User: The target is a rubrerythrin diiron-binding domain-containing protein from Candidatus Thermoplasmatota, possibly just one domain of it: MCSVKRKTEGFYTANEITPSMNNTDLKITTQEEFLSLFGKAYWLETQFENIMQWQAYMTIKNENYRNALFQISHDSEKHKIILTQLITHLKEVTVKNLEDYAGLKEKEIDFKGKWDEEIITELLKNEHLALDLYTKLHTFTDKEFLKKIWTGSNSDQFFKHLEFLIKEEKKHITLLTPLAGKLERIL
The starting binder is an antibody Fv: VH: EVQLVESGGGLVKPGGSLRLSCAASGFTFSDYTMHWVRQAPGKGLEWVSSIDNSHNIAYYADSVKGRFTISRDNSGNSLFLQMNSLRVEDTAVYYCARLPEYSFDLDDDDDLANWGQGTLVTVSS VL: QSVLTQTPSASGTPGQRVTISCSGSRSNIGIFSVYWFQQFPGAAPQLLIYRNDNRASGVPARFSGSKSDTSASLAISGLRSEDEAHYYCAADDDSSDTLVFGGGTKVTVL

Predicted complex (target, then binder):
């Protein structure tokens, strides 16, 4: 749902998406921490799912770019379904409060005026951010905390799905990296 | 019944080439990532290469990268390994394998794994 | 050297408990599921444990798997003579985009 568009800022930057977690010393043991990261991941998959509405329709003429974007958009539809199923297992969680916890309310990605390679480069950055979010959720979510907020019999399935999503984001990075050109590799 | 049958092994001199084949039956071959795993005589298992089903992305162990090429023919239910510039250390039994895969259903697990009986590759003068 | 480090051998008398360790890193066991394979002499490997602690179909309950942080264990309770085999752990590795195997553990029944 949500077709309301704000015709303002386009991209979320790495800073806007980057988790606030400290990797060395912290487990995710509160609902606020968990939903902040999970909500950012959910929002990001929603943006990937909608790629064909923004980029391929309006700006990209290169067939290889269009094919890669189509594959990513199609995969992200599946990834969003997985995340939606996980939401049904989380006590007192809705899409609306995910957006509030993530702090990414009603923004959209706008590729208007971008060159084809710029669009690919920005998508590649966002795929790396998605990988980082899933890896942090997998690595740092405390199992006893997860059991407390989980409805149903098998909270370990959360980690199974995150393992798959990590692998999927790595495949997307593999698909996009050759298309993004040499500037991205230098950075 | 699931079957994986490897063929194409044999004796070859260093620097030579071989092409291994794996005939699959009893499952929908195109739905699965497929793997080559080898075992040198008296040694442990070593992963060689994989090819996924969704994007045909190929992965290789560093020891074979640039020399081996994995491929698949989904209409013929076949997996292949083209081995070039063979070295003595490539001597092994080569297995074709299907390993457990992610299940989309939260309550369903895919516990299927199948290995062929292997084909021997000997690289010797 | 194998990326995953296994104890090279383990032994016990019938009825005893034997534990096999598999040590990895954050890039493999820390992120990804651990599989265990059993291999009898002259035969192809067979799946024993998948997704850390689930027994494959037909595997007796005396086999159990576990994982903690970057290490995994396979336990055989009530050891039997037919359990004499090589056991391999495996996992995907994020840093190399590969599948990695342990070096194998020979279990001997005395």
């Amino acid at each position: 749902m949500c077709s309301v568009k704000r015709k303002t800022e386009g991209f979320y930057t790495a800073n806007e998406i980057t988790p606030s977690m400290n990797n060395t010393d912290l487990k995710i043991t509160t609902q606020e921490e968990f939903l902040s990261l999970f909500g950012k991941a959910y929002w990001l998959e929603t943006q990937f799912e909608n790629i064909m509405q923004w980029q391929a329709y309006m700006t990209i003429k290169n067939e290889n770019y269009r094919n890669a974007l189509f594959q990513i958009s199609h995969d992200s539809e599946k990834h969003k379904i997985i995340l939606t199923q996980l939401i049904t297992h989380l006590k007192e969680v809705t899409v609306k409060n995910l957006e509030d916890y993530a702090g990414l309310k009603e923004k959209e990605i706008d590729f208007k005026g971008k060159w084809d390679e710029e669009i690919i480069t920005e998508l590649l950055k966002n795929e790396h951010l998605a990988l980082d979010l899933y890896t942090k959720l997998h690595t740092f979510t405390d199992k006893e905390f997860l059991k407390k907020i989980w409805t149903g019999s098998n909270s370990d399935q959360f980690f199974k799905h995150l393992e798959f999503l990590i692998k999927e984001e790595k495949k997307h990075i593999t698909l996009l990296t050759p298309l993004a050109g040499k500037l991205e590799r230098i950075l | 019944e699931v079957q994986l049958v490897e063929s194409g092994g044999g004796l070859v001199k260093p620097g030579g080439s071989l092409r291994l084949s794996c005939a699959a039956s009893g499952f929908t071959f195109s739905d699965y990532t497929m793997h080559w795993v080898r075992q040198a005589p008296g040694k442990g298992l070593e992963w060689v290469s994989s090819i996924d089903n969704s994007h045909n992305i190929a992965y290789y162990a560093d020891s074979v990268k640039g020399r081996f090429t994995i491929s698949r023919d989904n209409s013929g239910n076949s997996l292949f390994l083209q081995m070039n510039s063979l070295r003595v250390e490539d001597t092994a039994v080569y297995y074709c394998a299907r390993l457990p895969e992610y299940s989309f259903d939260l309550d369903d697990d895919d516990d299927l794994a199948n290995w062929g009986q292997g084909t021997l590759v000997t690289v010797s003068s | 050297q194998s990326v995953l480090t296994q104890t090279p051998s383990a032994s016990g008398t019938p009825g005893q408990r034997v534990t096999i360790s598999c040590s990895g890193s954050r890039s493999n066991i820390g992120i990804f599921s651990v599989y265990w394979f059993q291999q009898f002499p002259g035969a192809a490997p067979q799946l024993l444990i998948y997704r850390n602690d689930n027994r494959a179909s037909g595997v007796p309950a005396r086999f159990s798997g576990s994982k903690s942080d970057t290490s995994a264990s396979l336990a055989i309770s009530g050891l039997r003579s037919e359990d004499e085999a090589h056991y391999y752990c495996a996992a995907d590795d994020d840093s190399s985009d590969t599948l990695v195997f342990g070096g194998g553990t020979k279990v001997t029944v005395l």
Where do they meet?

Expert: On a helical surface, where the heavy chain (HC) faces Q71, D75, I82, H161, F164 and K171, and the light chain (LC) faces H138, E163, K167 and K170. Residues without HC or LC are the target's, and numbering is sequential along each chain. All structures and binding effects here are computed, not observed. Each design modifies the reference, the best binder so far.

User: Does HC H55->T/HC Y102->L bind better or worse than the start?

Expert: Neither; predicted binding is about equal, so the reference stays. In CDR-H2, HC T55 gives up hydrogen bonds to Q71 and D75. In CDR-H3, HC L102 loses the hydrogen bond to H161 but still rests against F164. New packing by HC F104 and HC L106 may compensate.

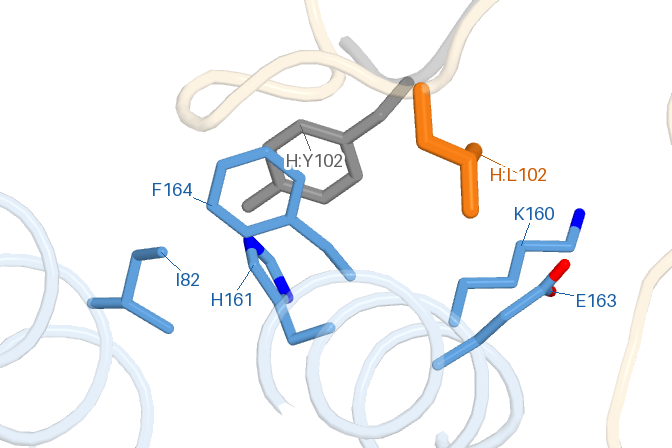
HC Y102->L near I82, H161 and F164, with the old side chain gray, the new one orange and target residues blue. Each close-up shows one of several predicted models, with close polar atoms joined by dashes; a bond that most other predictions lack is treated as absent in the text.

User: Is HC F104->Y/LC I31->L better, worse or a tie?

Expert: Better, by prediction, and it becomes the reference. HC Y104 packs on I82 alone, where phenylalanine also reached K78 and I81. LC L31, in CDR-L1, keeps the backbone hydrogen bond to H138. Easing a like-charge approach between LC R51 and K160 may help, but the contacts don't clearly explain the gain.

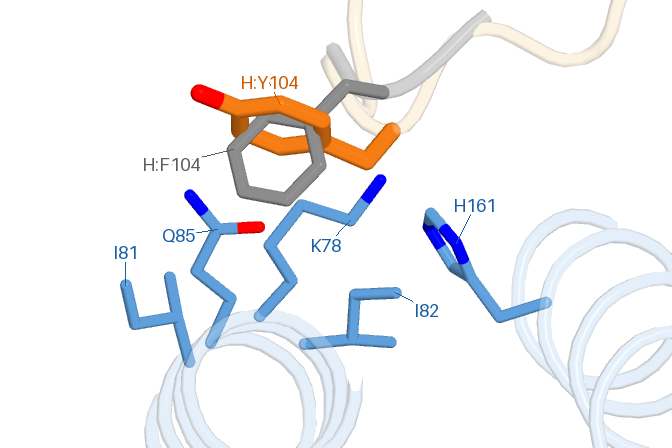
HC F104->Y beside K78, I81 and I82.

User: Does HC I57->V/LC L31->I/LC D92->R undermine the reference?

Expert: Yes, predicted binding falls sharply, and no reliable pose emerges. In the reference, HC I57 packs against K171, T174 and L175, while LC D92, in CDR-L3, forms a salt bridge with K167. Arginine would plausibly repel that lysine, though the substitutions can't be judged separately.

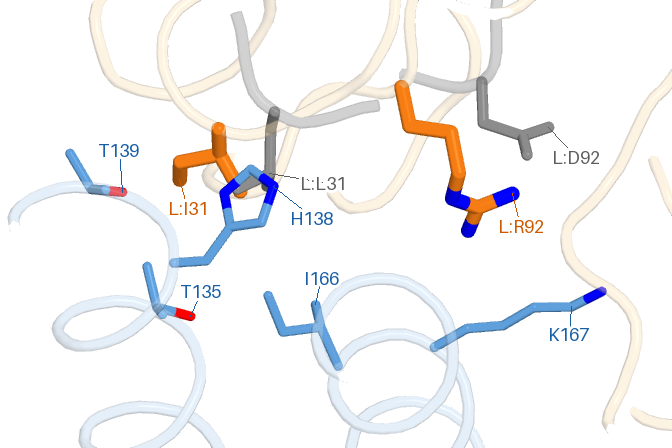
LC L31->I/LC D92->R near H138, I166 and K167.

User: Is HC I57->Y/HC Y104->F stronger or weaker?

Expert: Much weaker, in the model. HC Y57 finds no lasting contact where isoleucine packed, and the HC D109 salt bridge to K160 disappears. HC F104 restores the starting residue and lies against I81 and I82, so the ring at HC 57 is the likelier problem.

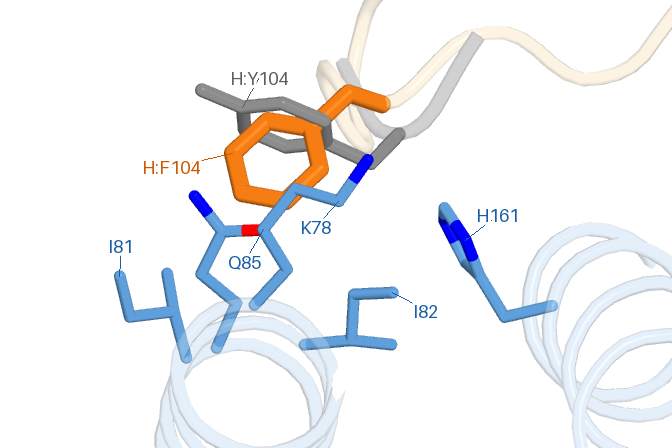
HC Y104->F beside I81 and I82.

User: How would you tag HC I57->S/HC D107->S/LC L31->H?

Expert: Predicted far worse, with no trustworthy pose to inspect. HC D107 only grazes N154 in the reference, whereas serine at HC 57 removes a hydrophobic packing group. That loss could matter, but so could histidine beside H138.

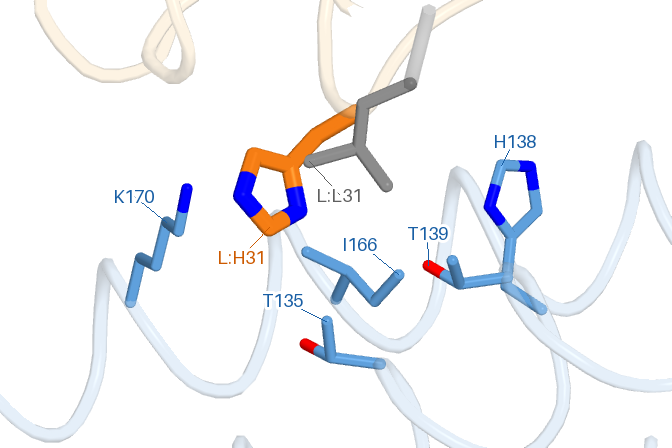
LC L31->H near T135, H138 and I166.

User: Does HC S54->R/HC H55->Y/LC S95->K undercut what already works?

Expert: No, it improves predicted binding and becomes the reference. HC S54 only brushed K171; arginine forms salt bridges with D75 and E168, despite lying near that lysine's positive charge. HC Y55 keeps the packing on Q71 and L175 and the hydrogen bond to D75, losing the one to Q71. Neither residue at LC 95 holds a contact. The new charge pairing is a plausible, though unisolated, cause.

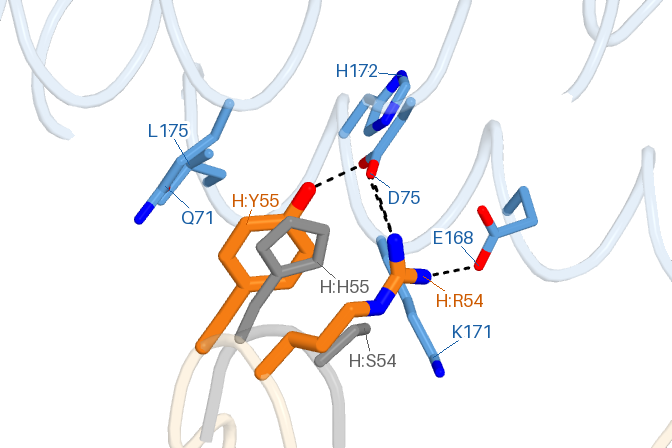
HC H55->Y/HC S54->R among Q71, D75, E168 and L175.

User: Does HC L106->I/HC L112->D help or hurt?

Expert: Neither; computed binding is roughly level, and the reference stands. HC I106 keeps H89 and H161, trading Q85 for L86, W150 and Q157. HC 112 has no stable contact either way. Touching more residues need not mean tighter binding.

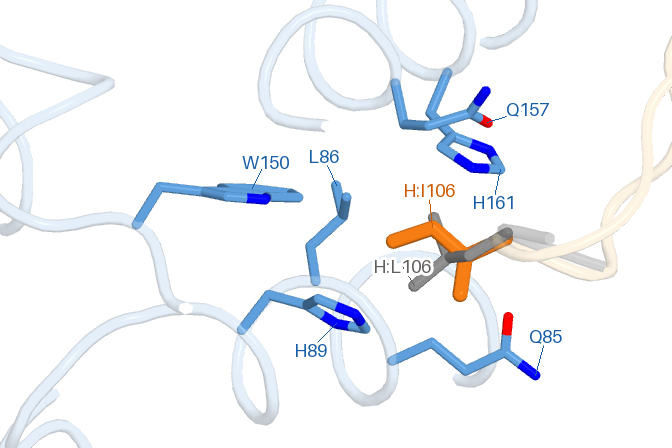
HC L106->I among H89, W150, Q157 and H161.

User: Better, worse or tie for LC R51->S/LC D93->E?

Expert: Better, according to the prediction, so both carry forward. In CDR-L2, LC R51 paired with D156 but pressed against the positive K160. Serine gives up that salt bridge and hydrogen-bonds to K160, which may suit the lysine better. LC 93 makes no steady contact before or after, though an indirect effect is possible.

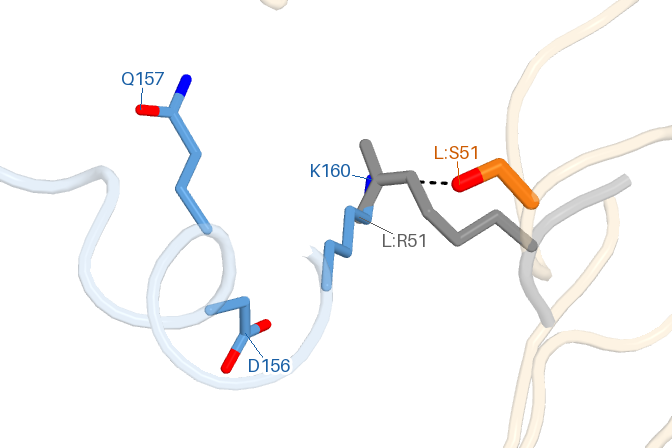
LC R51->S near D156 and K160.

User: Does HC I57->E/LC S33->H weaken the reference's hold?

Expert: Yes, greatly, in the model. HC E57 retains T174 but loses the packing on K171. LC S33 hydrogen-bonded to E163 through both backbone and side chain; histidine merely packs there and bonds to the K160 backbone instead. LC L31 also loses its bond to H138, suggesting that extra bulk disturbs CDR-L1.

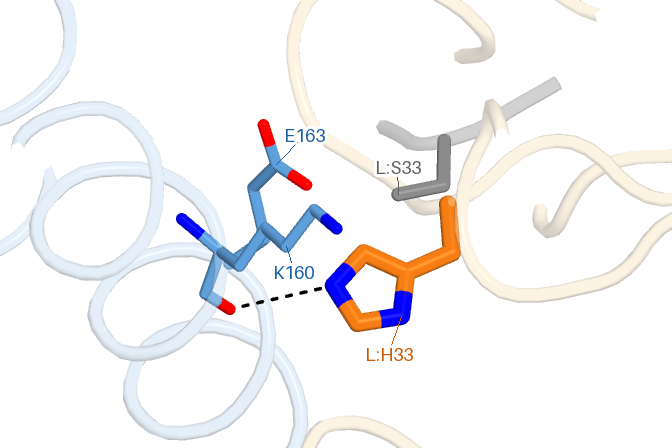
LC S33->H beside K160 and E163.

User: Does HC Y55->G/HC Y104->R bind better or worse?

Expert: Far worse, as predicted. Glycine abandons the contacts with Q71, D75, K171 and L175, and HC R54 loses its bridge to E168. HC R104 leaves I81 and I82 and only skims K78. Both aromatic rings probably supplied useful packing.

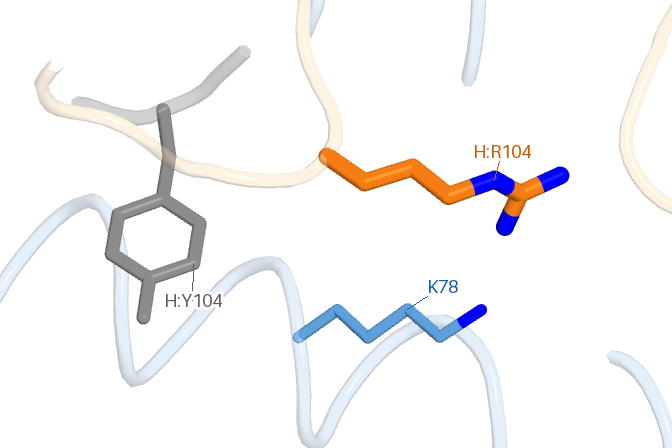
HC Y104->R near K78, with the old binder laid onto the new pose.

User: Which tag fits HC R54->G/HC Y104->K/LC S33->W?

Expert: Worse, by a large predicted margin, and the pose moves. HC G54 cannot bridge to D75 or E168, HC K104 makes no sustained contact, and LC W33 loses the hydrogen bonds to E163, as histidine did. A new salt bridge from LC K67 to E163 apparently cannot compensate.

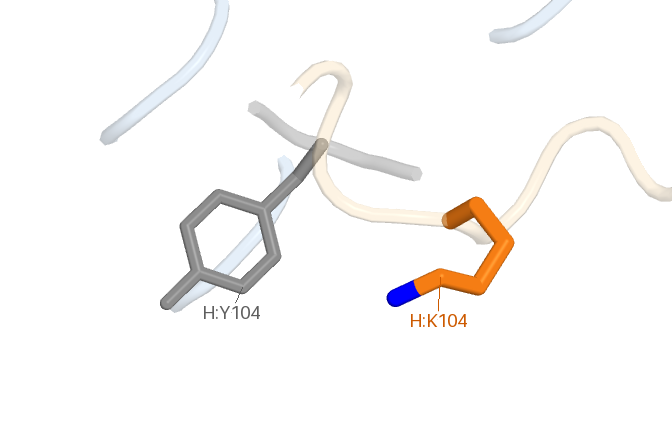
HC Y104->K, with the old binder laid onto the new pose and no target residue near enough to draw.

User: Does HC R54->Q/LC L31->A undermine the interface?

Expert: Yes, modelled binding drops steeply and the binder shifts. Neutral HC Q54 offers a hydrogen bond to D75 in place of the salt bridges. LC A31 keeps the backbone bond to H138 but no longer packs against it. Lost charge and lost bulk may both contribute.

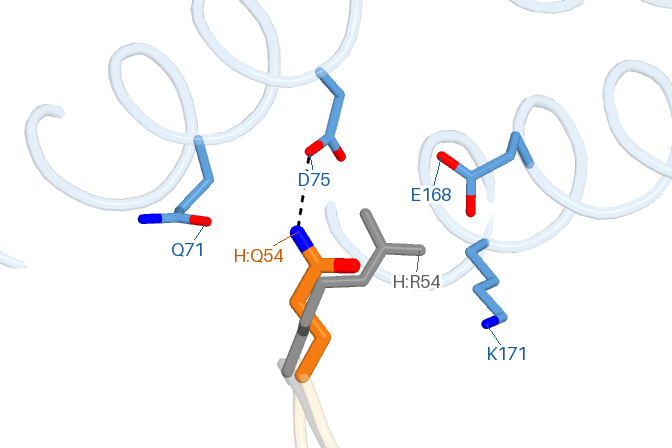
HC R54->Q near D75, E168 and K171.

User: Is LC D92->I/LC D94->E a gain or a loss?

Expert: A predicted loss. LC I92 packs against K167 but cannot form a salt bridge, while LC E94 preserves the bonds to K170 and adds packing. The missing charge at LC 92 is the likelier cause, even though aspartate there sits near the acidic E163.

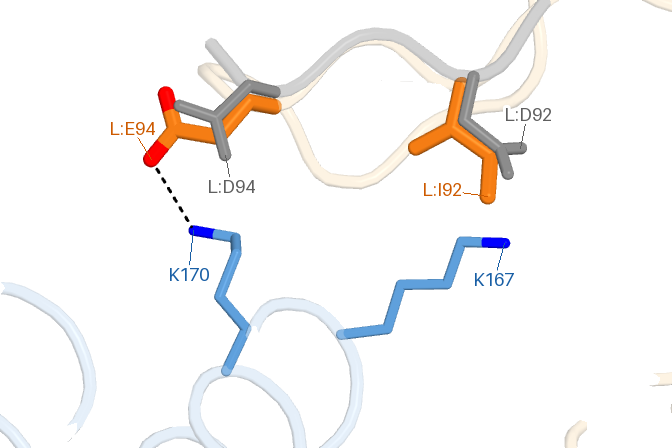
LC D94->E/LC D92->I beside K167 and K170.

User: And the tag for HC Y55->W/HC Y104->F/LC L31->F?

Expert: Predicted worse. HC W55 extends its packing to H172 but swaps the hydrogen bond with D75 for one with Q71. HC F104 adds Q85, and LC F31 adds T135 and I166 as LC F32 loses I166. The contacts offer no clear explanation, since packing broadens overall.

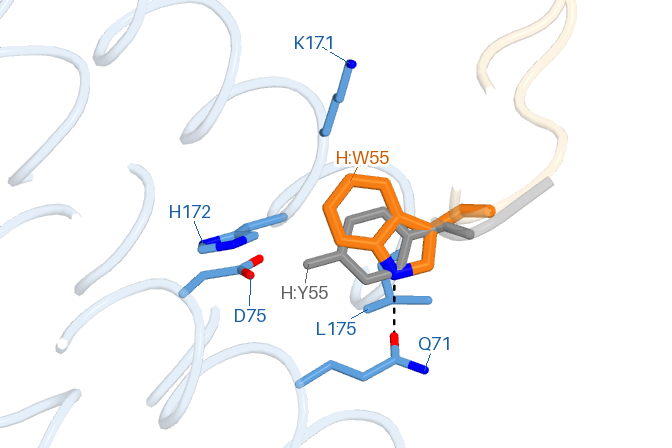
HC Y55->W among Q71, D75, H172 and L175.

User: Which design is best overall?

Expert: The one carrying HC S54->R/HC H55->Y/HC F104->Y/LC I31->L/LC R51->S/LC D93->E/LC S95->K. It is predicted to bind far better than the start, with a confidently modelled interface.
Its sequence: VH: EVQLVESGGGLVKPGGSLRLSCAASGFTFSDYTMHWVRQAPGKGLEWVSSIDNRYNIAYYADSVKGRFTISRDNSGNSLFLQMNSLRVEDTAVYYCARLPEYSYDLDDDDDLANWGQGTLVTVSS VL: QSVLTQTPSASGTPGQRVTISCSGSRSNIGLFSVYWFQQFPGAAPQLLIYSNDNRASGVPARFSGSKSDTSASLAISGLRSEDEAHYYCAADEDKSDTLVFGGGTKVTVL

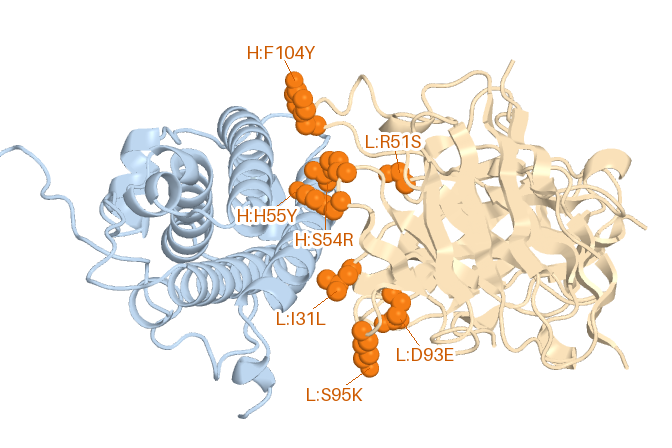
The final complex, with the target pale blue, the binder pale orange and side chains that differ from the start as orange spheres.

User: What does this target want from a binder?

Expert: The predictions favor matched charges around aromatic and aliphatic packing. In CDR-H2, that means arginine at HC 54 for D75 and E168, tyrosine at HC 55 for Q71, D75 and L175, and isoleucine at HC 57 against K171 and T174. In CDR-H3, tyrosines at HC 102 and HC 104 cover I81, I82, H161 and F164, with leucine or isoleucine at HC 106.

On the light chain, they favor leucine at LC 31 against H138, phenylalanine at LC 32 against I166, and small serines at LC 33 and LC 51 for E163 and K160. Acidic residues at LC 53, LC 92, LC 94 and LC 97 meet K160, K167 and K170.

They disfavor replacing HC I57, removing the charge at HC 54 or LC 92, putting a positive charge at HC 104, and enlarging LC 33. These substitutions all come paired with others, so each warning is an inference.